# Shaping a nanobody against a YdhG-like protein

The target is a YdhG-like domain-containing protein from Alphaproteobacteria.

Target sequence: MRPFDDPNVASAYEAFAADTRSGALDLRDLVFATAQELQPAVSVTEALRWGQPAYLSPKGTTIRLGGHTSARFALFVHCQTRLIGEFTSAFPGADRIDGNRAILFDEVGQIDPVRHGWLIARALTYHR

Starting nanobody, numbered sequentially along the chain: EVQLVESGGGLVQPGGSLTLSCAASGFTSSIDVMAWYRQAPGKKRELVAYIRIDGNTYYMKSVKGRFTISRDNAKNSVYLQMNSLRAEDTAVYYCAAVSLLSPAAYWGQGTLVTVSS

All structures and binding outcomes here are computed predictions, with no experimental measurements behind them.

## CDR2, CDR3 and the target helices

What happens when the binder takes R52Y+I53Y+L100F? In CDR2, R52 lies against target E37 and I53 has no lasting contact, while L100 in CDR3 rests on target L38 and A121.

Predicted affinity is higher, and this design becomes the running best. Y52 stays against E37, and Y53 grazes target Q39. F100 keeps the leucine's partners, adds target W118 and makes a backbone hydrogen bond to target R122. Binder N56 and S99 gain hydrogen bonds to E37 and W118, respectively, although framework L47 loses touch with target D112 and W107 loses its bond to target A90. The phenyl ring plausibly fills the nonpolar patch more fully, but the mutations share the credit.

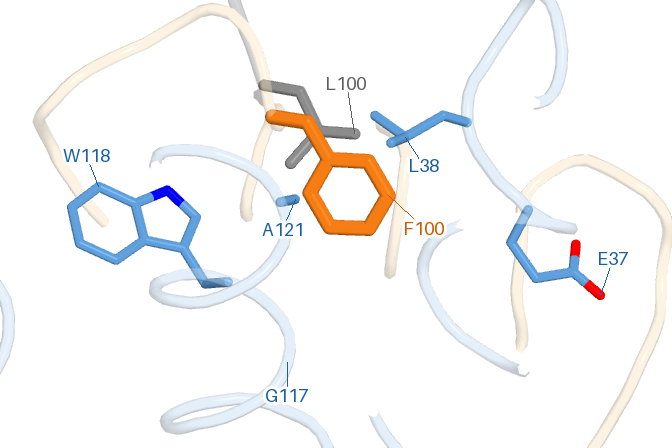
L100F beside target E37, L38, G117, W118 and A121, with the old side chain in gray, the new one in orange and target residues in blue. Only one of the repeated predictions is pictured each time, with dashes for its possible hydrogen bonds; the text counts only contacts that most of the models share.

How does D54Y+V98T+L101I compare? Binder D54 in CDR2 sits near the similarly charged target E37. In CDR3, V98 leans on target W118 and L101 has a backbone hydrogen bond to target R122.

The step is disfavored by the calculation and is dropped. Y54 reaches target Q39 and T98 still meets W118, but I101 only brushes R122. A hydroxyl in place of a methyl at 98, or branching near the backbone at 101, may outweigh any relief from removing the charge.

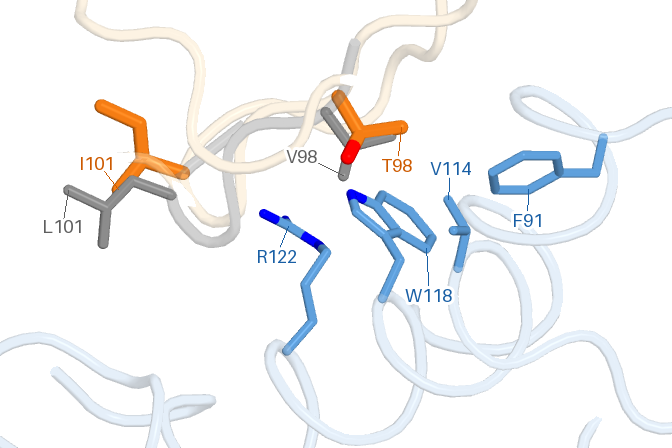
V98T+L101I, with target F91, V114, W118 and R122.

## CDR1 and CDR2

What would you expect from D32L+Y50G+Y53L? Binder D32 in CDR1 has no regular partner, Y50 in CDR2 covers target P113 and V114, and Y53 just reaches target Q39.

Computed binding goes down, so the running best stands. L32 and L53 only skim Q39, and G50 loses hold of the target. Binder L47 and Y58 pick up contacts with target D112 and P113, respectively. Losing the ring at 50 is the likeliest cost, since glycine has no side chain to cover a nonpolar surface.

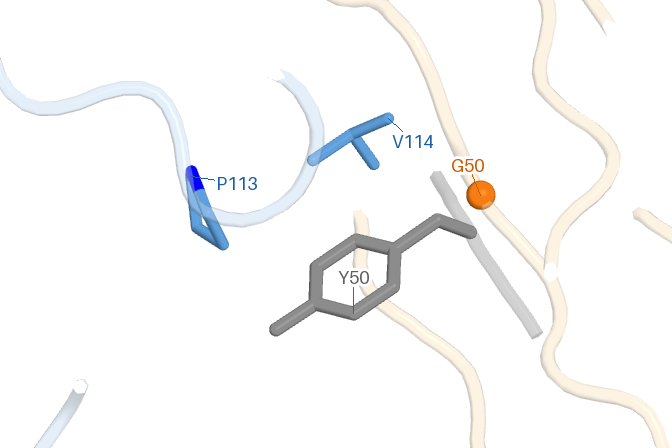
Y50G, with target P113 and V114.

Suppose the binder instead takes D32N+Y53S, again starting from a free D32 and a Y53 in faint contact with target Q39. Which way does the prediction move?

Predicted affinity is far lower, and the pair is discarded. N32 hydrogen-bonds to the backbone of target E37, S53 also bonds to E37, and binder F100 adds contacts with target T34 and G117. Yet the hydrogen bonds from binder N56 to E37, S99 to W118 and F100 to R122 all disappear. The new polar contacts may draw the binder into a position that suits the rest of the interface poorly.

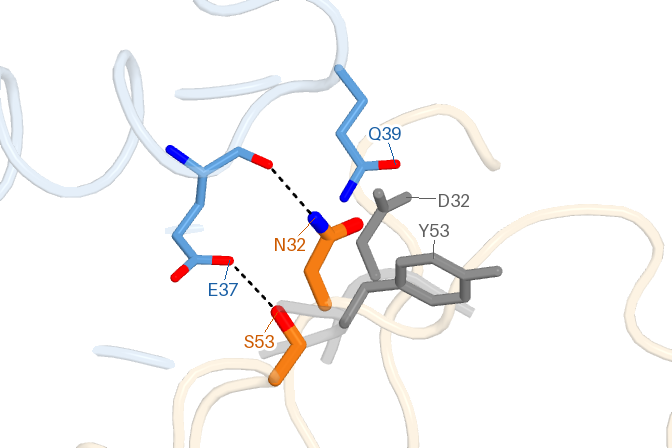
D32N+Y53S, with target E37 and Q39.

## CDR3 around target W118

What does V98S do alone, given that the binder's valine rests against the ring of target W118?

It is computed to be strongly unfavorable, and valine stays. S98 makes only glancing contact with target V114 and W118, and neighboring binder S99 loses its backbone hydrogen bond to W118. This time the effect belongs to one mutation. Serine is probably too small and polar to sit well against the indole ring and support the adjacent backbone.

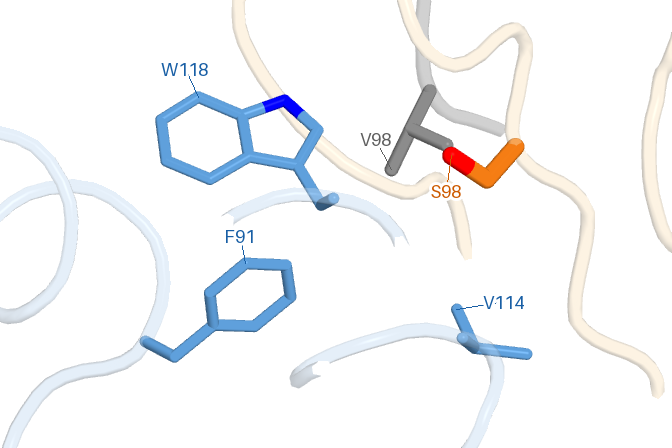
V98S, with target F91, V114 and W118.

And Y53L+F100R? Binder Y53 is at the fringe near target Q39, while F100 nestles among target L38, W118 and A121, with a backbone hydrogen bond to R122.

The calculation disfavors this step by a wide margin, and it is not kept. No reliable binding arrangement emerges, so there are no new contacts to interpret. One possibility is that arginine's charge is poorly tolerated in a nonpolar site next to the positive R122, though Y53L may contribute.

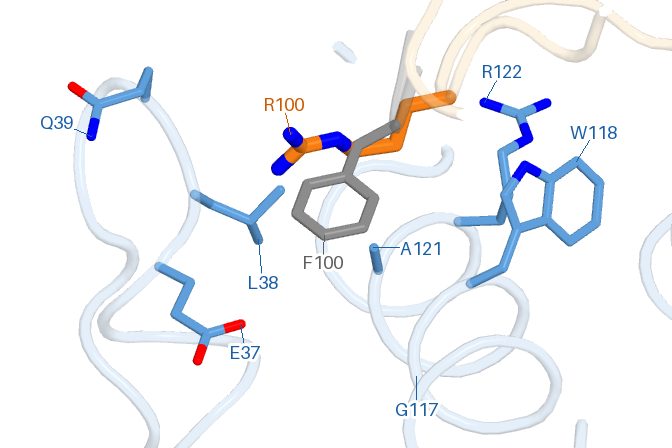
F100R, with target residues including L38, W118, A121 and R122.

Where does V98S+F100Y+A104G land? Binder V98 contacts target W118, F100 occupies the patch formed by L38, W118 and A121, and A104, also in CDR3, lightly touches target A90 and W118.

Computed binding goes down, leaving the running best in place. Y100 preserves the phenylalanine's contacts and G104 the alanine's faint ones, but S98 hardly reaches W118, and binder P103 leaves target E86. Serine is again the likely liability. The drop is smaller than with V98S alone, suggesting that F100Y, A104G or both compensate in part.

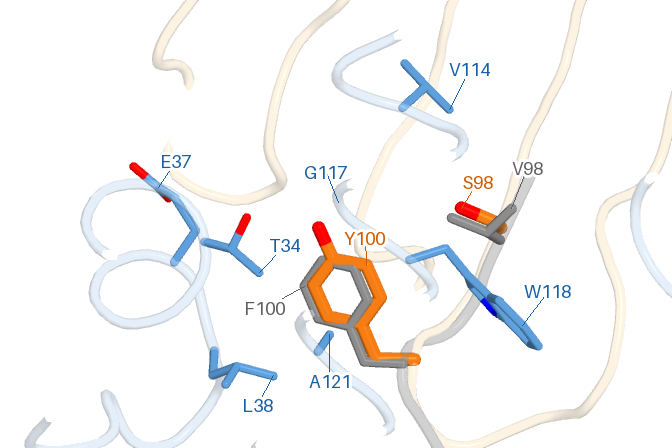
V98S+F100Y, with target residues including L38, V114, W118 and A121.

What follows from Y50L+F100N? The binder's Y50 ring lies over target P113 and V114, and its F100 ring over target L38, W118 and A121.

Predicted affinity is much lower, and neither mutation is retained. L50 still meets P113 and V114, and binder Y58 joins it on P113. N100 keeps the backbone hydrogen bond to target R122 but none of the packing. That points to the small polar side chain at 100 as the main cost, although the step does not isolate it.

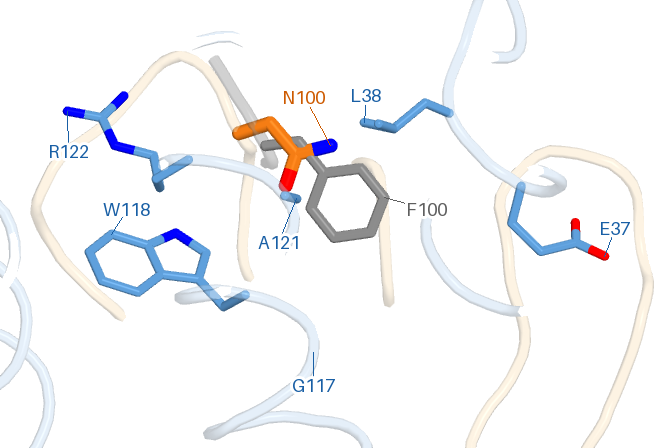
F100N, with target E37, L38, G117, W118, A121 and R122.

## CDR1 and the surface near target E37 and Q39

Binder S30 in CDR1 has no persistent contact with the target. What comes of S30I?

The mutation is favored by the calculation and enters the running best. I30 now lies against target Q39. Glutamine has a polar tip but a hydrocarbon stem, and the larger, nonpolar isoleucine probably extends the interface by reaching a surface that serine could not cover.

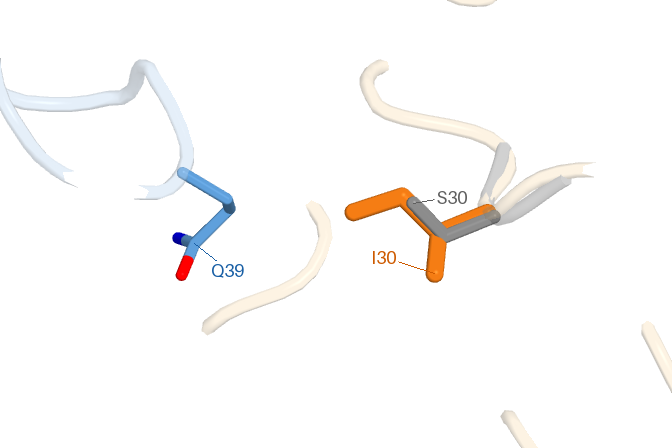
S30I, with target Q39.

With I30 in place, how does V33I+D54S fare? Binder V33 in CDR1 touches target V114, and D54 still faces the negative charge of target E37.

Computed binding goes up, and both mutations are carried forward. I33 remains on V114, S54 hydrogen-bonds to E37, and binder F100 gains contact with target T34. Replacing a repelling charge with a hydrogen-bond donor is a plausible benefit, and isoleucine may fit V114 more snugly. Their contributions cannot be separated here.

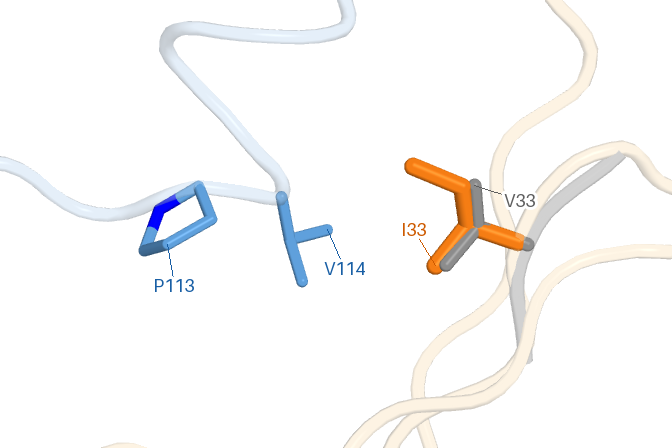
V33I, with target P113 and V114.

## CDR3 along target R122, W118 and A90

What is the effect of F100E? Binder F100 now contacts target T34, L38, W118 and A121, and retains its backbone hydrogen bond to R122.

The mutation is computed to be unfavorable, so phenylalanine remains. E100 keeps L38, A121 and the backbone bond, and forms a salt bridge with target R128, but gives up T34 and W118. Binder Y53 and N56 also settle against target Q39 and E37, respectively. The salt bridge apparently cannot repay the lost ring contacts and the cost of drawing a charge out of water.

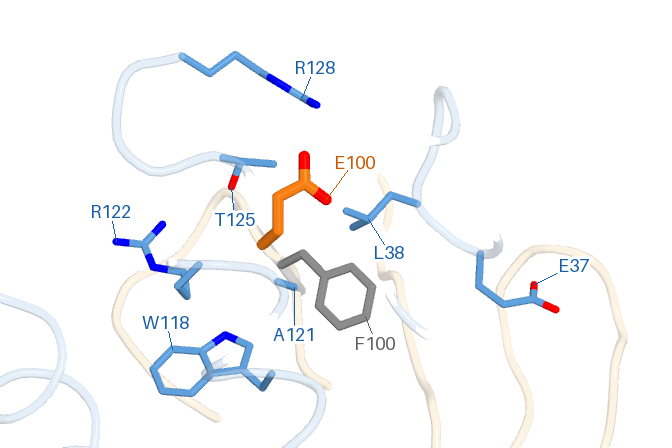
F100E, with target residues including L38, W118, A121, R122 and R128.

How about I30F+L101F? Binder I30 rests on target Q39, and L101 has a backbone hydrogen bond to target R122.

Predicted affinity is essentially unchanged, and the running best keeps I30 and L101. F30 still meets Q39. F101 trades the R122 bond for contact with target T125 and R128, while binder F100 slips away from target T34. Gains and losses may simply cancel.

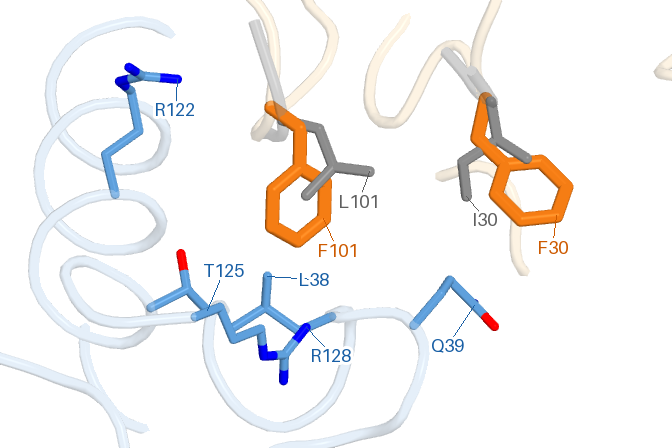
I30F+L101F, with target L38, Q39, R122, T125 and R128.

What does S102G+A104G do to CDR3? Binder S102 has a backbone hydrogen bond to target W118, and A104 grazes target A90 and W118.

The pair is computed to be favorable and becomes part of the running best. G102 makes backbone hydrogen bonds to both W118 and target R122, and G104 adds a light touch on target F91, although binder S99 loses its bond to W118. Glycine allows backbone angles that other residues resist, which may let the loop lie closer along the target helix.

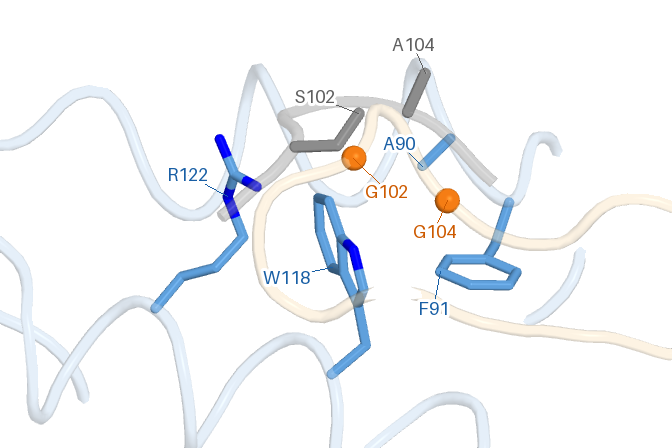
S102G+A104G, with target A90, F91, W118 and R122.

What would I33N+G102M+G104W bring? Binder I33 sits on target V114, G102 bonds to target W118 and R122, and G104 skims target A90, F91 and W118.

Predicted affinity is lower, and the step is set aside. N33 scarcely reaches V114. M102 keeps the W118 bond but loses R122, and W104, for all its bulk, only brushes A90 and W118. Binder S99 regains its W118 bond. Weaker nonpolar contact at 33 and a less adaptable loop are both reasonable explanations.

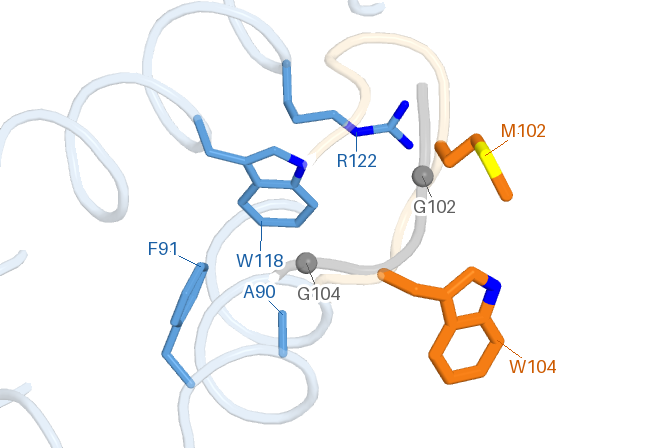
G102M+G104W, with target A90, F91, W118 and R122.

How does the design respond to S54D+G104A, which restores the starting residues at both positions? Binder S54 hydrogen-bonds to target E37, and G104 lies lightly against target A90, F91 and W118.

The calculation disfavors the pair, so S54 and G104 stay. D54 again puts a negative charge beside E37, and A104 keeps only a faint contact with A90, while binder L101 gains a backbone hydrogen bond to target R122. The result fits both charge repulsion at 54 and a preference for glycine at 104, without showing which matters more.

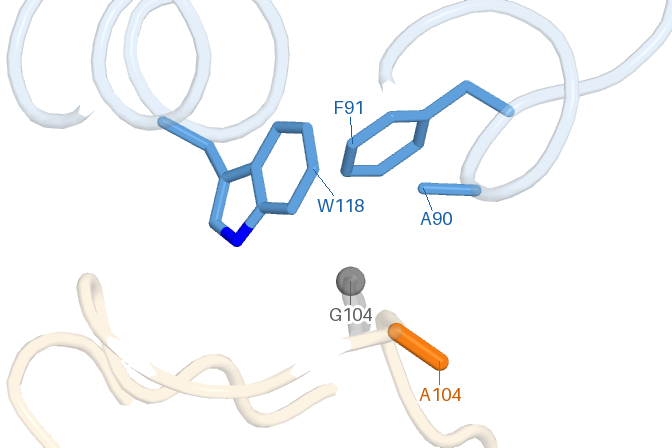
G104A, with target A90, F91 and W118.

## The whole interface

The best design overall carries S30I+V33I+R52Y+I53Y+D54S+L100F+S102G+A104G. Its predicted affinity is far higher than that of the starting nanobody, and its interface is modelled with confidence.

Final sequence: EVQLVESGGGLVQPGGSLTLSCAASGFTSIIDIMAWYRQAPGKKRELVAYIYYSGNTYYMKSVKGRFTISRDNAKNSVYLQMNSLRAEDTAVYYCAAVSFLGPGAYWGQGTLVTVSS

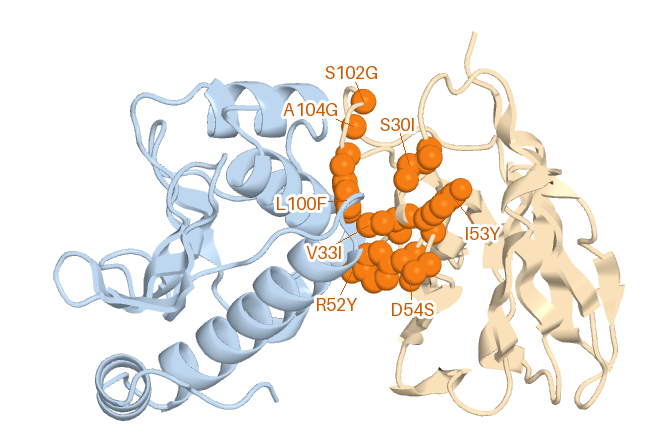
The final complex, with the target in pale blue, the binder in pale orange and the side chains that differ from the start as orange spheres.

So what does this target want from a binder? The predictions favor nonpolar side chains around target W118, with valine at binder position 98 and phenylalanine at 100, whose ring also reaches target T34, L38 and A121. Single mutations support both choices, as well as isoleucine at binder position 30 against target Q39. Binder I33, L47 and Y50 cover the surface formed by target P113 and V114, while framework Y37 hydrogen-bonds to target D112 and binder A105 meets target F91.

Around target E37, the favored arrangement is neutral, with binder Y52 lying against it and S54 and N56 offering hydrogen bonds. In CDR3, the calculation favors glycines at 102 and 104, with backbone bonds from 102 to target W118 and R122. These preferences come from combined mutations, so each is less certain individually.

The predictions argue against small polar residues at binder positions 33, 98 and 100, a charge at 100, an acid at 54, glycine at 50, and bulk at 102 and 104. They also caution against pursuing a new hydrogen bond or salt bridge at the expense of the contacts already holding the interface together.